# Designing a minibinder against PhoB

The target is the phosphate regulon transcriptional regulatory protein PhoB (SphR) from Actinomycetes.

Target sequence: MPAVRRLQLGSLTIDTGRLTVEIDDEEVHLTPTELRILMLLTEEPGNVYSREKMAYTVWGYQWAGDSRVVDVHIQRLRKKIGSTRIETVRGFGYRFAG

Starting binder: DNVYDEEQLKLAARLFRKMYKIYKNGGSAEDLFKALRNAPVEEKAAFMDIFFAIAMQLGLDVKSNDSDYQLKAFAKIARIFLKRYKKLQ

Predicted complex (target, then binder):
């Protein structure tokens, strides 16, 4: 029996069973990588994740040699879900702020 | 499929084509990884998103250290993506 997990974070809803994201009940279409990054950041909202940690978690060490790839996906994600939900913690990485 | 915008598809296609050409010319897995490392970051980002999405759909082992496996897995994914991309043009 699969466990369906719905996270409600203000107006943002993440359904990990259906792999869907909604803002105010409107679906937002994320790529698989964007969704994995968002799910990582929202596992413990407020926790700071380094670019290297994010790249390793998403792609593994063999493929994650250029952590700047994370920045590209964060920019794309911000455009889709709003620029204030993901904060840059200068010198440390990124966190989900709401 | 529908989650990738035209820009992501174009960026990924540039790198997939470059790497697939290396593969067809007898290049090694190391040659493919070198091309990936040297690619513009935007192409890398689009490629890695699509590559991993297709690899997951096919159940391929992206953590394998076997060079022959890596080459064959890349070629399979590249053919699927490039065929799909041509149909969208």
């Amino acid at each position: 029996m699969p466990a369906v997990r719905r996270l409600q974070l203000g107006s943002l809803t993440i359904d990990t069973g259906r792999l869907t994201v909604e803002i105010d009940d409107e679906e937002v279409h994320l790529t698989p990588t964007e969704l994995r990054i968002l799910m990582l950041l929202t596992e413990e909202p407020g926790n700071v994740y380094s670019r290297e940690k994010m790249a390793y978690t998403v792609w593994g060490y063999q493929w994650a040699g250029d952590s700047r790839v994370v920045d590209v996906h964060i920019q794309r994600l911000r455009k889709k879900i709003g620029s204030t939900r993901i904060e840059t913690v200068r010198g440390f990485g990124y966190r989900f702020a709401g | 499929d529908n989650v990738y915008d035209e820009e992501q598809l174009k960026l990924a296609a540039r790198l997939f084509r470059k790497m697939y050409k290396i593969y067809k010319n007898g290049g090694s897995a190391e040659d493919l990884f070198k091309a990936l490392r040297n690619a513009p970051v935007e192409e890398k980002a689009a490629f890695m998103d699509i590559f991993f999405a297709i690899a997951m759909q096919l159940g391929l082992d992206v953590k394998s250290n076997d060079s022959d496996y890596q080459l064959k897995a890349f070629a399979k994914i590249a053919r699927i993506f490039l065929k799909r991309y041509k149909k969208l043009q």

Every structure and every effect on binding described here is computed, not measured in an experiment.

## Round 1: Positions 8, 33 and 42

Changing the binder's Gln8 to Tyr, Phe33 to Thr and Glu42 to Tyr leaves predicted binding about the same. The tyrosines inherit their predecessors' target partners, Arg76 and Val72, while Thr33 gives up the phenylalanine's contact with target Trp63. The starting design remains the parent, the design on which new substitutions are made.

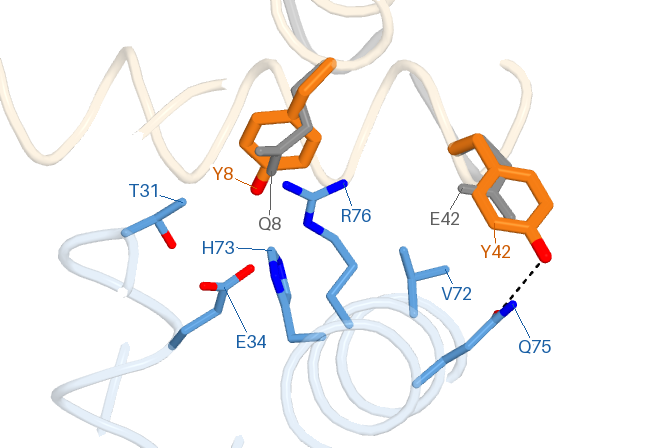
Gln8 to Tyr and Glu42 to Tyr, with old side chains in gray, new ones in orange and target residues, including Val72 and Arg76, in blue. Dashes in these pictures mark polar contacts in a single prediction; the description keeps to bonds found in a majority of the models.

## Round 2: Positions 3 and 49

Val3 to Trp with Asp49 to Thr is predicted to weaken binding greatly. The parent's Asp49 hydrogen-bonds to target Thr31 and Thr33 and rests against His73, whereas threonine only touches Thr31. Binder Trp3 trades target Leu30 for Pro32. The lost hydrogen bonds are a plausible cause, and neither substitution is kept.

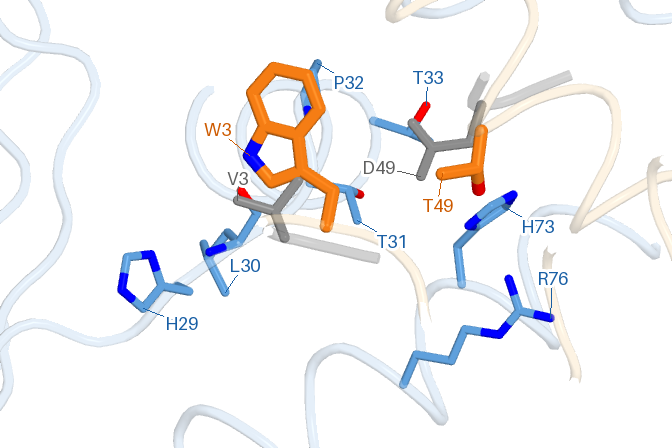
Asp49 to Thr and Val3 to Trp near target Leu30, Thr31, Pro32, Thr33 and His73.

## Round 3: Positions 3 and 33

Val3 to Pro and Phe33 to Gln are predicted to strengthen binding, and both enter the parent. Pro3 keeps valine's contacts with target Leu30 and Thr31, reaches His29 and adds a backbone hydrogen bond to Lys80. Binder Gln33 loses touch with target Trp63. Proline's rigid ring may settle the loop in a useful shape, though its effect is not isolated.

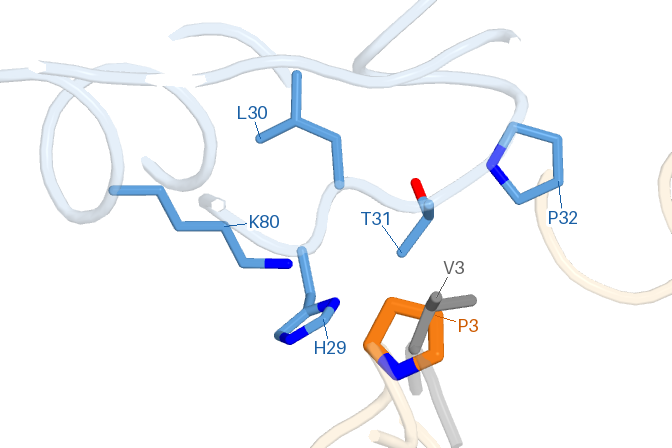
Val3 to Pro beside target His29, Leu30, Thr31 and Lys80.

## Round 4: Positions 48 and 52

Met48 to Lys plus Phe52 to Met sharply weakens predicted binding, so the parent stands. Met48, on the binder's third helix, nestles among target Trp59, Trp63 and Val69. Lysine still touches Trp59 but otherwise turns to hydrogen bonds with the target backbone. Binder Met52 loses target Trp63 and picks up Arg36 and Val58. Bringing a charge into this hydrophobic patch is probably costly.

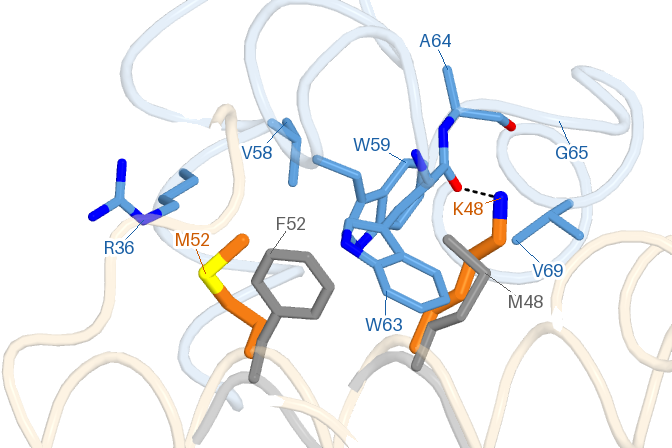
Met48 to Lys and Phe52 to Met with target Arg36, Val58, Trp59, Trp63 and Val69.

## Round 5: Positions 5, 49 and 62

Together, Asp5 to Thr, Asp49 to Ser and Val62 to Met are predicted to weaken binding and are discarded. Ser49 only grazes target Thr31, Thr33 and His73, apparently too short to reproduce aspartate's hydrogen bonds. In the binder's loops, Met62 loses a backbone hydrogen bond to target Trp63, and Thr5 just brushes target Arg76.

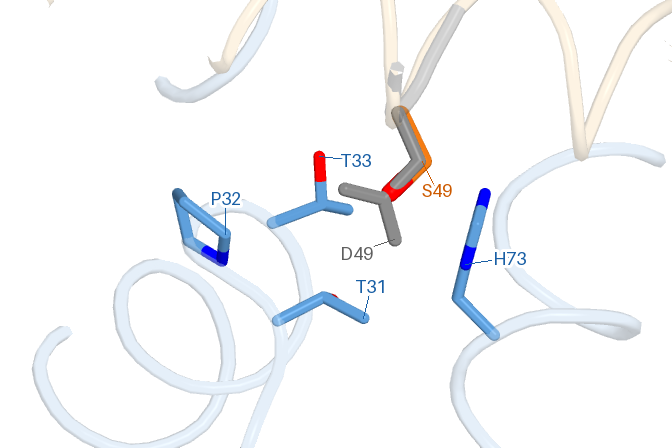
Asp49 to Ser facing target Thr31, Pro32, Thr33 and His73.

## Round 6: Positions 29 and 51

Ala29 to Phe with Phe51 to Leu is predicted to strengthen binding, giving a new parent. On the second helix, Phe29 reaches target Gln62 and Trp63, where alanine had no lasting contact. Binder Leu51 stays against Trp63 and Phe47 joins it, although Val62 loses its backbone hydrogen bond there. The pair may fit the binder more snugly around this tryptophan.

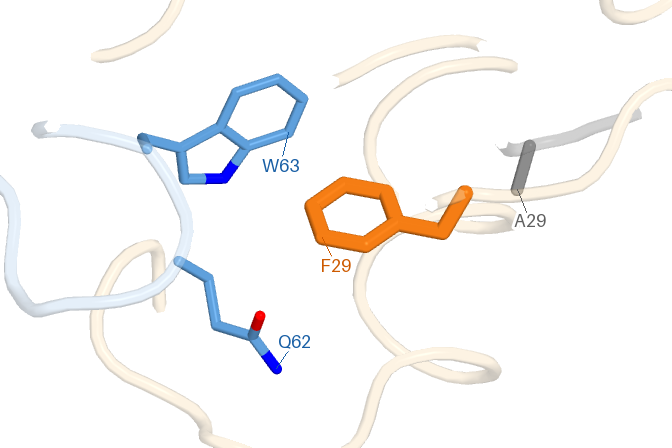
Ala29 to Phe next to target Gln62 and Trp63.

## Round 7: Positions 1 and 49

Asp1 to Leu and Asp49 to Arg are predicted to weaken binding severely, and neither is retained. Leu1 lets go of target His29. Arg49 hydrogen-bonds to target His73 instead of the threonines and brings its positive charge close to target Arg76, so repulsion may compound the loss.

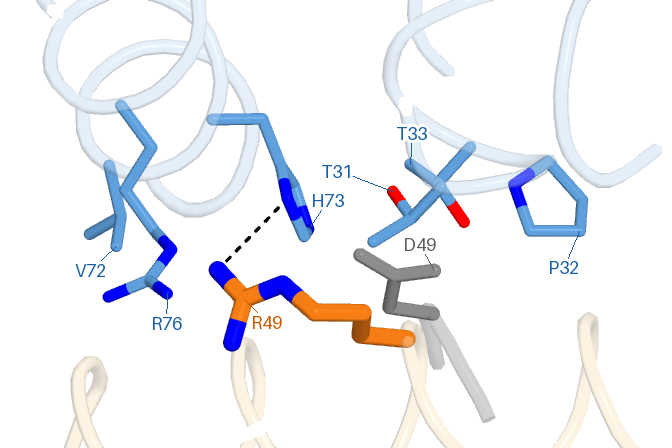
Asp49 to Arg among target Thr31, Thr33, His73 and Arg76.

## Round 8: Positions 49 and 70

Asp49 to Ser, now paired with Gln70 to Tyr, again weakens predicted binding. Serine once more fails to hydrogen-bond to target Thr31 and Thr33, while Tyr70, on the fourth helix, switches from target Trp63 to Gln62. A similar result with different companions points toward the serine. The parent is unchanged.

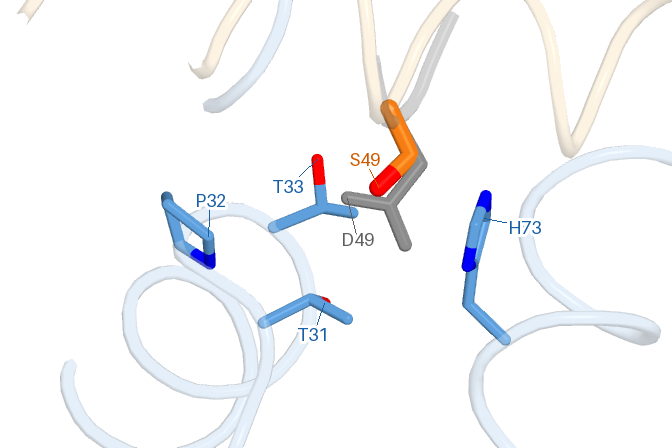
Asp49 to Ser alongside target Thr31, Thr33 and His73.

## Round 9: Positions 29, 64 and 70

With Phe29 to Ile, Ser64 to Glu and Gln70 to Arg, predicted binding holds level, and the parent stays. Ile29 falls out of contact, Glu64 skims target Gln62 as serine did, and Arg70 leaves target Trp63 for Gln62. Meanwhile, binder Phe52 shifts from target Pro32 and Thr33 to Trp59 and Trp63, which may offset the losses.

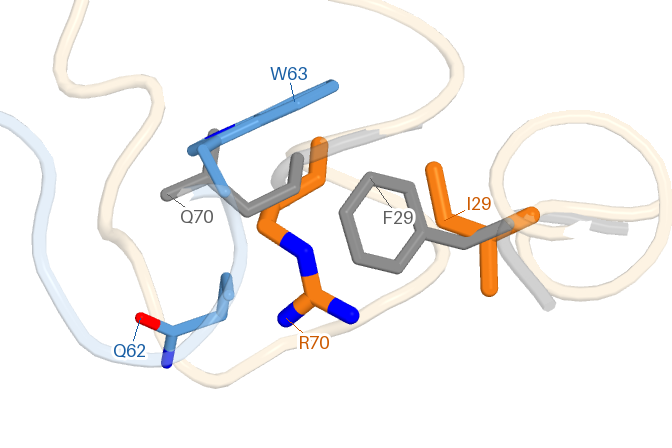
Gln70 to Arg and Phe29 to Ile around target Gln62 and Trp63.

## Round 10: Positions 48 and 52

Met48 to Glu combined with Phe52 to Ile is predicted to weaken binding greatly and is dropped. Glu48 keeps touching target Trp59 but loses Trp63, Val69 and the backbone hydrogen bond to Trp59. Ile52 moves from target Pro32, Thr33 and Arg36 to Val58 and Trp59. Alongside round 4, this suggests that neither charge suits position 48.

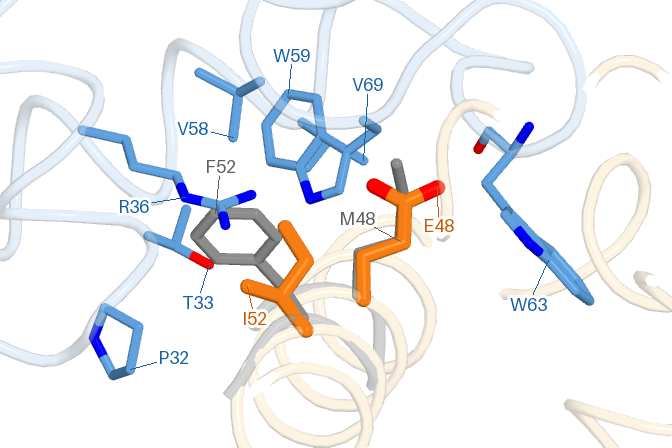
Phe52 to Ile and Met48 to Glu with target Pro32, Arg36, Trp59, Trp63 and Val69.

## Round 11: Positions 52 and 70

Phe52 to Val and Gln70 to Asn are predicted to weaken binding, so neither carries forward. Val52 retains target Pro32 and Arg36 but not Thr33, and Asn70 hydrogen-bonds to target Gln62 in place of Trp63. Both side chains are smaller and may simply cover the surface less well.

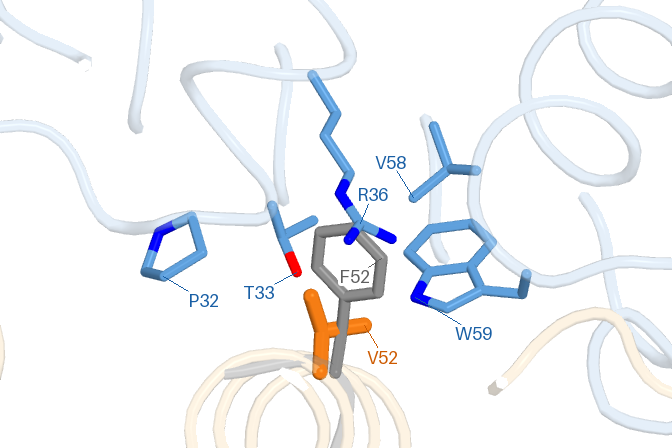
Phe52 to Val near target Pro32, Thr33 and Arg36.

## Round 12: Positions 4 and 5

Tyr4 to Phe with Asp5 to Trp brings a large predicted loss of binding and is set aside. Phe4 leaves target Thr31 for Arg76, and Trp5 forfeits aspartate's salt bridge to that arginine. Binder Pro3 also comes away from target His29, Leu30 and Thr31, suggesting that the whole N-terminal loop is dislodged.

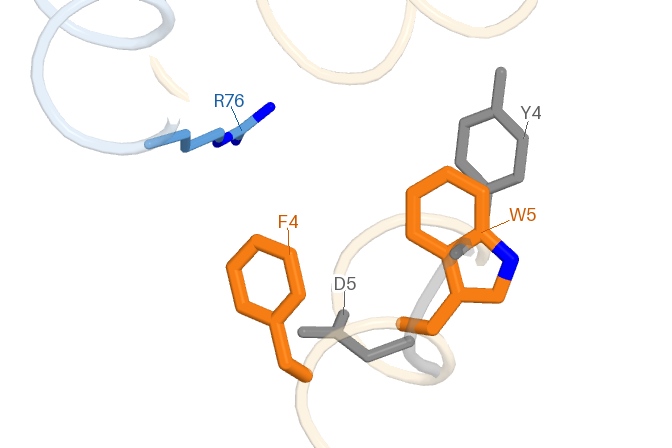
Tyr4 to Phe and Asp5 to Trp near target Arg76, with the old binder laid onto the new pose.

## Round 13: Positions 1, 52 and 65

Asp1 to Gly, Phe52 to Met and Asn65 to Arg are predicted to weaken binding, leaving the parent in place. Gly1 loses the hydrogen bond to target His29, and Met52 exchanges target Thr33 for Val58. Either could contribute. Arg65 preserves the hydrogen bond to target Gln62, which runs through the binder's backbone.

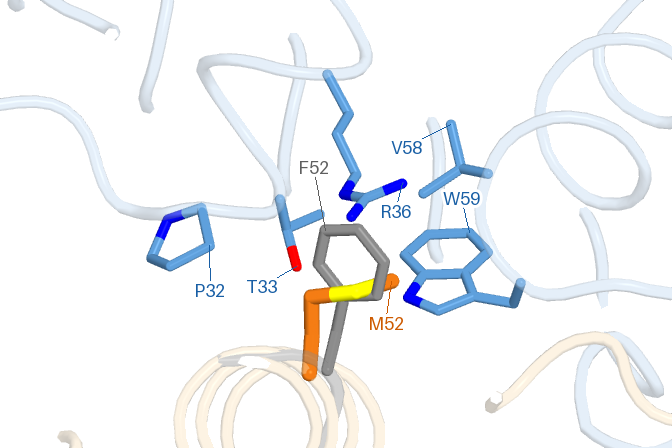
Phe52 to Met beside target Pro32, Thr33, Arg36 and Val58.

## Round 14: Positions 4 and 48

After Tyr4 to Glu and Met48 to Asn, predicted binding is far weaker, and both are rejected. Short, polar Asn48 touches target Trp59 but misses Trp63 and Val69. Glu4 leaves target Thr31, and binder Pro3 lifts away as in round 12, hinting that Tyr4 helps position the loop.

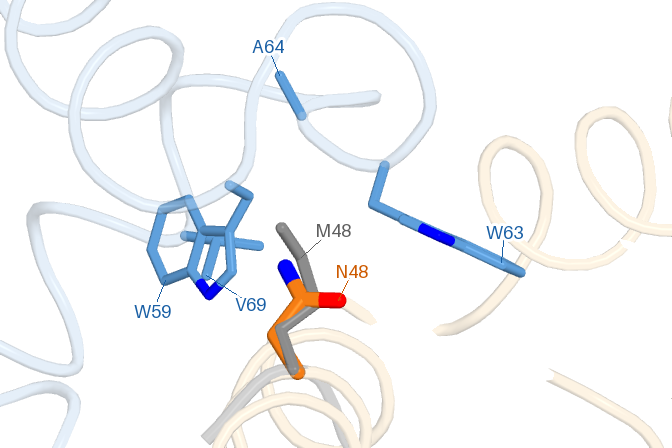
Met48 to Asn facing target Trp59, Trp63 and Val69.

## Round 15: Positions 8, 52 and 65

Gln8 to Glu, Phe52 to Asp and Asn65 to Asp are predicted to weaken binding and are not kept. The new contacts alone do not explain this: Glu8 forms a salt bridge with target Arg76, Asp52 pairs with target Arg36 and hydrogen-bonds to Thr33, and Asp65 keeps its backbone bond. However, binder Asp5 loses its own bridge to Arg76, and stripping water from the new charges may cost more than pairing returns.

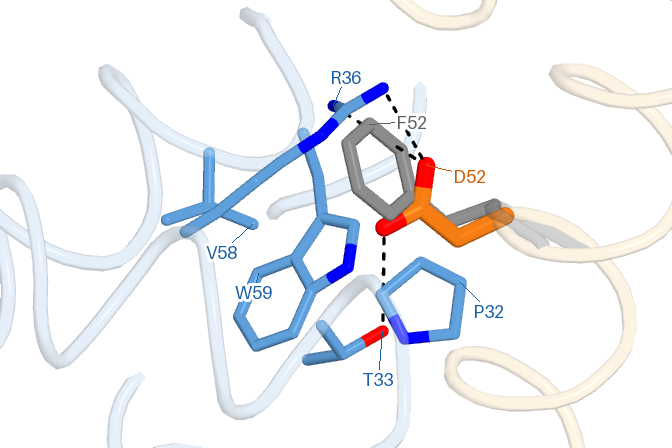
Phe52 to Asp with target Pro32, Thr33 and Arg36.

## Round 16: Positions 49, 65 and 74

Asp49 to Phe, Asn65 to Arg and Phe74 to Glu are predicted to weaken binding drastically, so the parent stands. The binder cannot be placed reliably, leaving no new contacts to interpret. Phenylalanine cannot supply Asp49's side-chain hydrogen bonds, and Glu74 replaces a ring that lay against target Trp63. Either change might be disruptive.

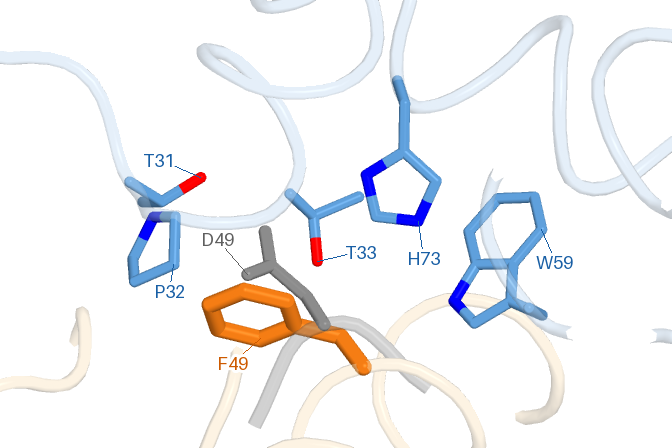
Asp49 to Phe with target Thr31, Thr33, Trp59 and His73.

## Round 17: Positions 46, 48 and 67

Ala46 to Ser, Met48 to Leu and Ser67 to Lys are predicted to strengthen binding, and all are kept. Ser46 gains a hydrogen bond to target Arg76, as binder Asp5 and Gln8 lose their polar links to it. Leu48 gives up target Trp63 but holds Trp59 and Val69. Lys67 leans on target Gln62 where serine hydrogen-bonded. The gain may come from adding a polar contact while keeping position 48 hydrophobic, but no substitution can be credited alone.

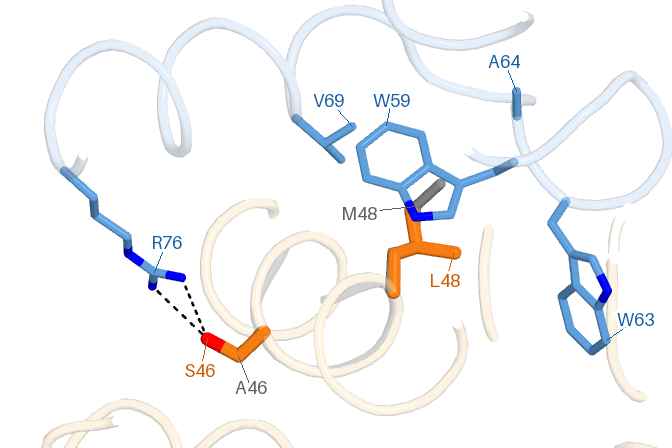
Met48 to Leu and Ala46 to Ser near target Trp59, Trp63, Val69 and Arg76.

## The resulting design

Round 17 gives the best design overall, predicted to bind far more strongly than the start. It carries Val3 to Pro, Ala29 to Phe, Phe33 to Gln, Ala46 to Ser, Met48 to Leu, Phe51 to Leu and Ser67 to Lys.

Final binder: DNPYDEEQLKLAARLFRKMYKIYKNGGSFEDLQKALRNAPVEEKASFLDILFAIAMQLGLDVKSNDKDYQLKAFAKIARIFLKRYKKLQ

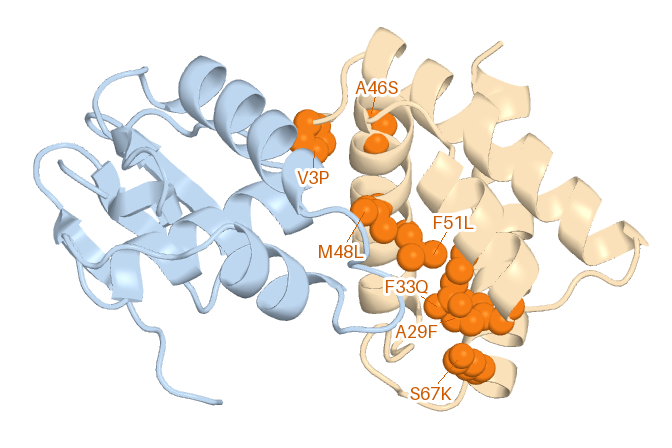
The final complex, with the target in pale blue, the binder in pale orange and side chains that differ from the start as orange spheres.

## What PhoB wants from a binder

Every round changes several residues, so these preferences are inferred from patterns. The binder's third helix carries the core of the interface. There the predictions favor aspartate at 49, hydrogen-bonded to target Thr31 and Thr33. At 48 they favor leucine or methionine, hydrophobic side chains that span target Trp59 and Val69. Phenylalanine is preferred at 52, and Ser46 offers a small polar partner for target Arg76.

Around that core, the predictions favor Pro3 and Tyr4 holding the binder's N-terminal loop against the target's His29 to Thr31 stretch. They also favor hydrophobic residues around target Trp63, supplied here by binder Phe29, Leu36, Phe47, Leu51 and Phe74, though Phe29 appears replaceable.

They disfavor replacing Asp49 or Phe52, putting a charged or polar side chain at 48, and dislodging the N-terminal loop. New salt bridges alone are no assurance of stronger predicted binding.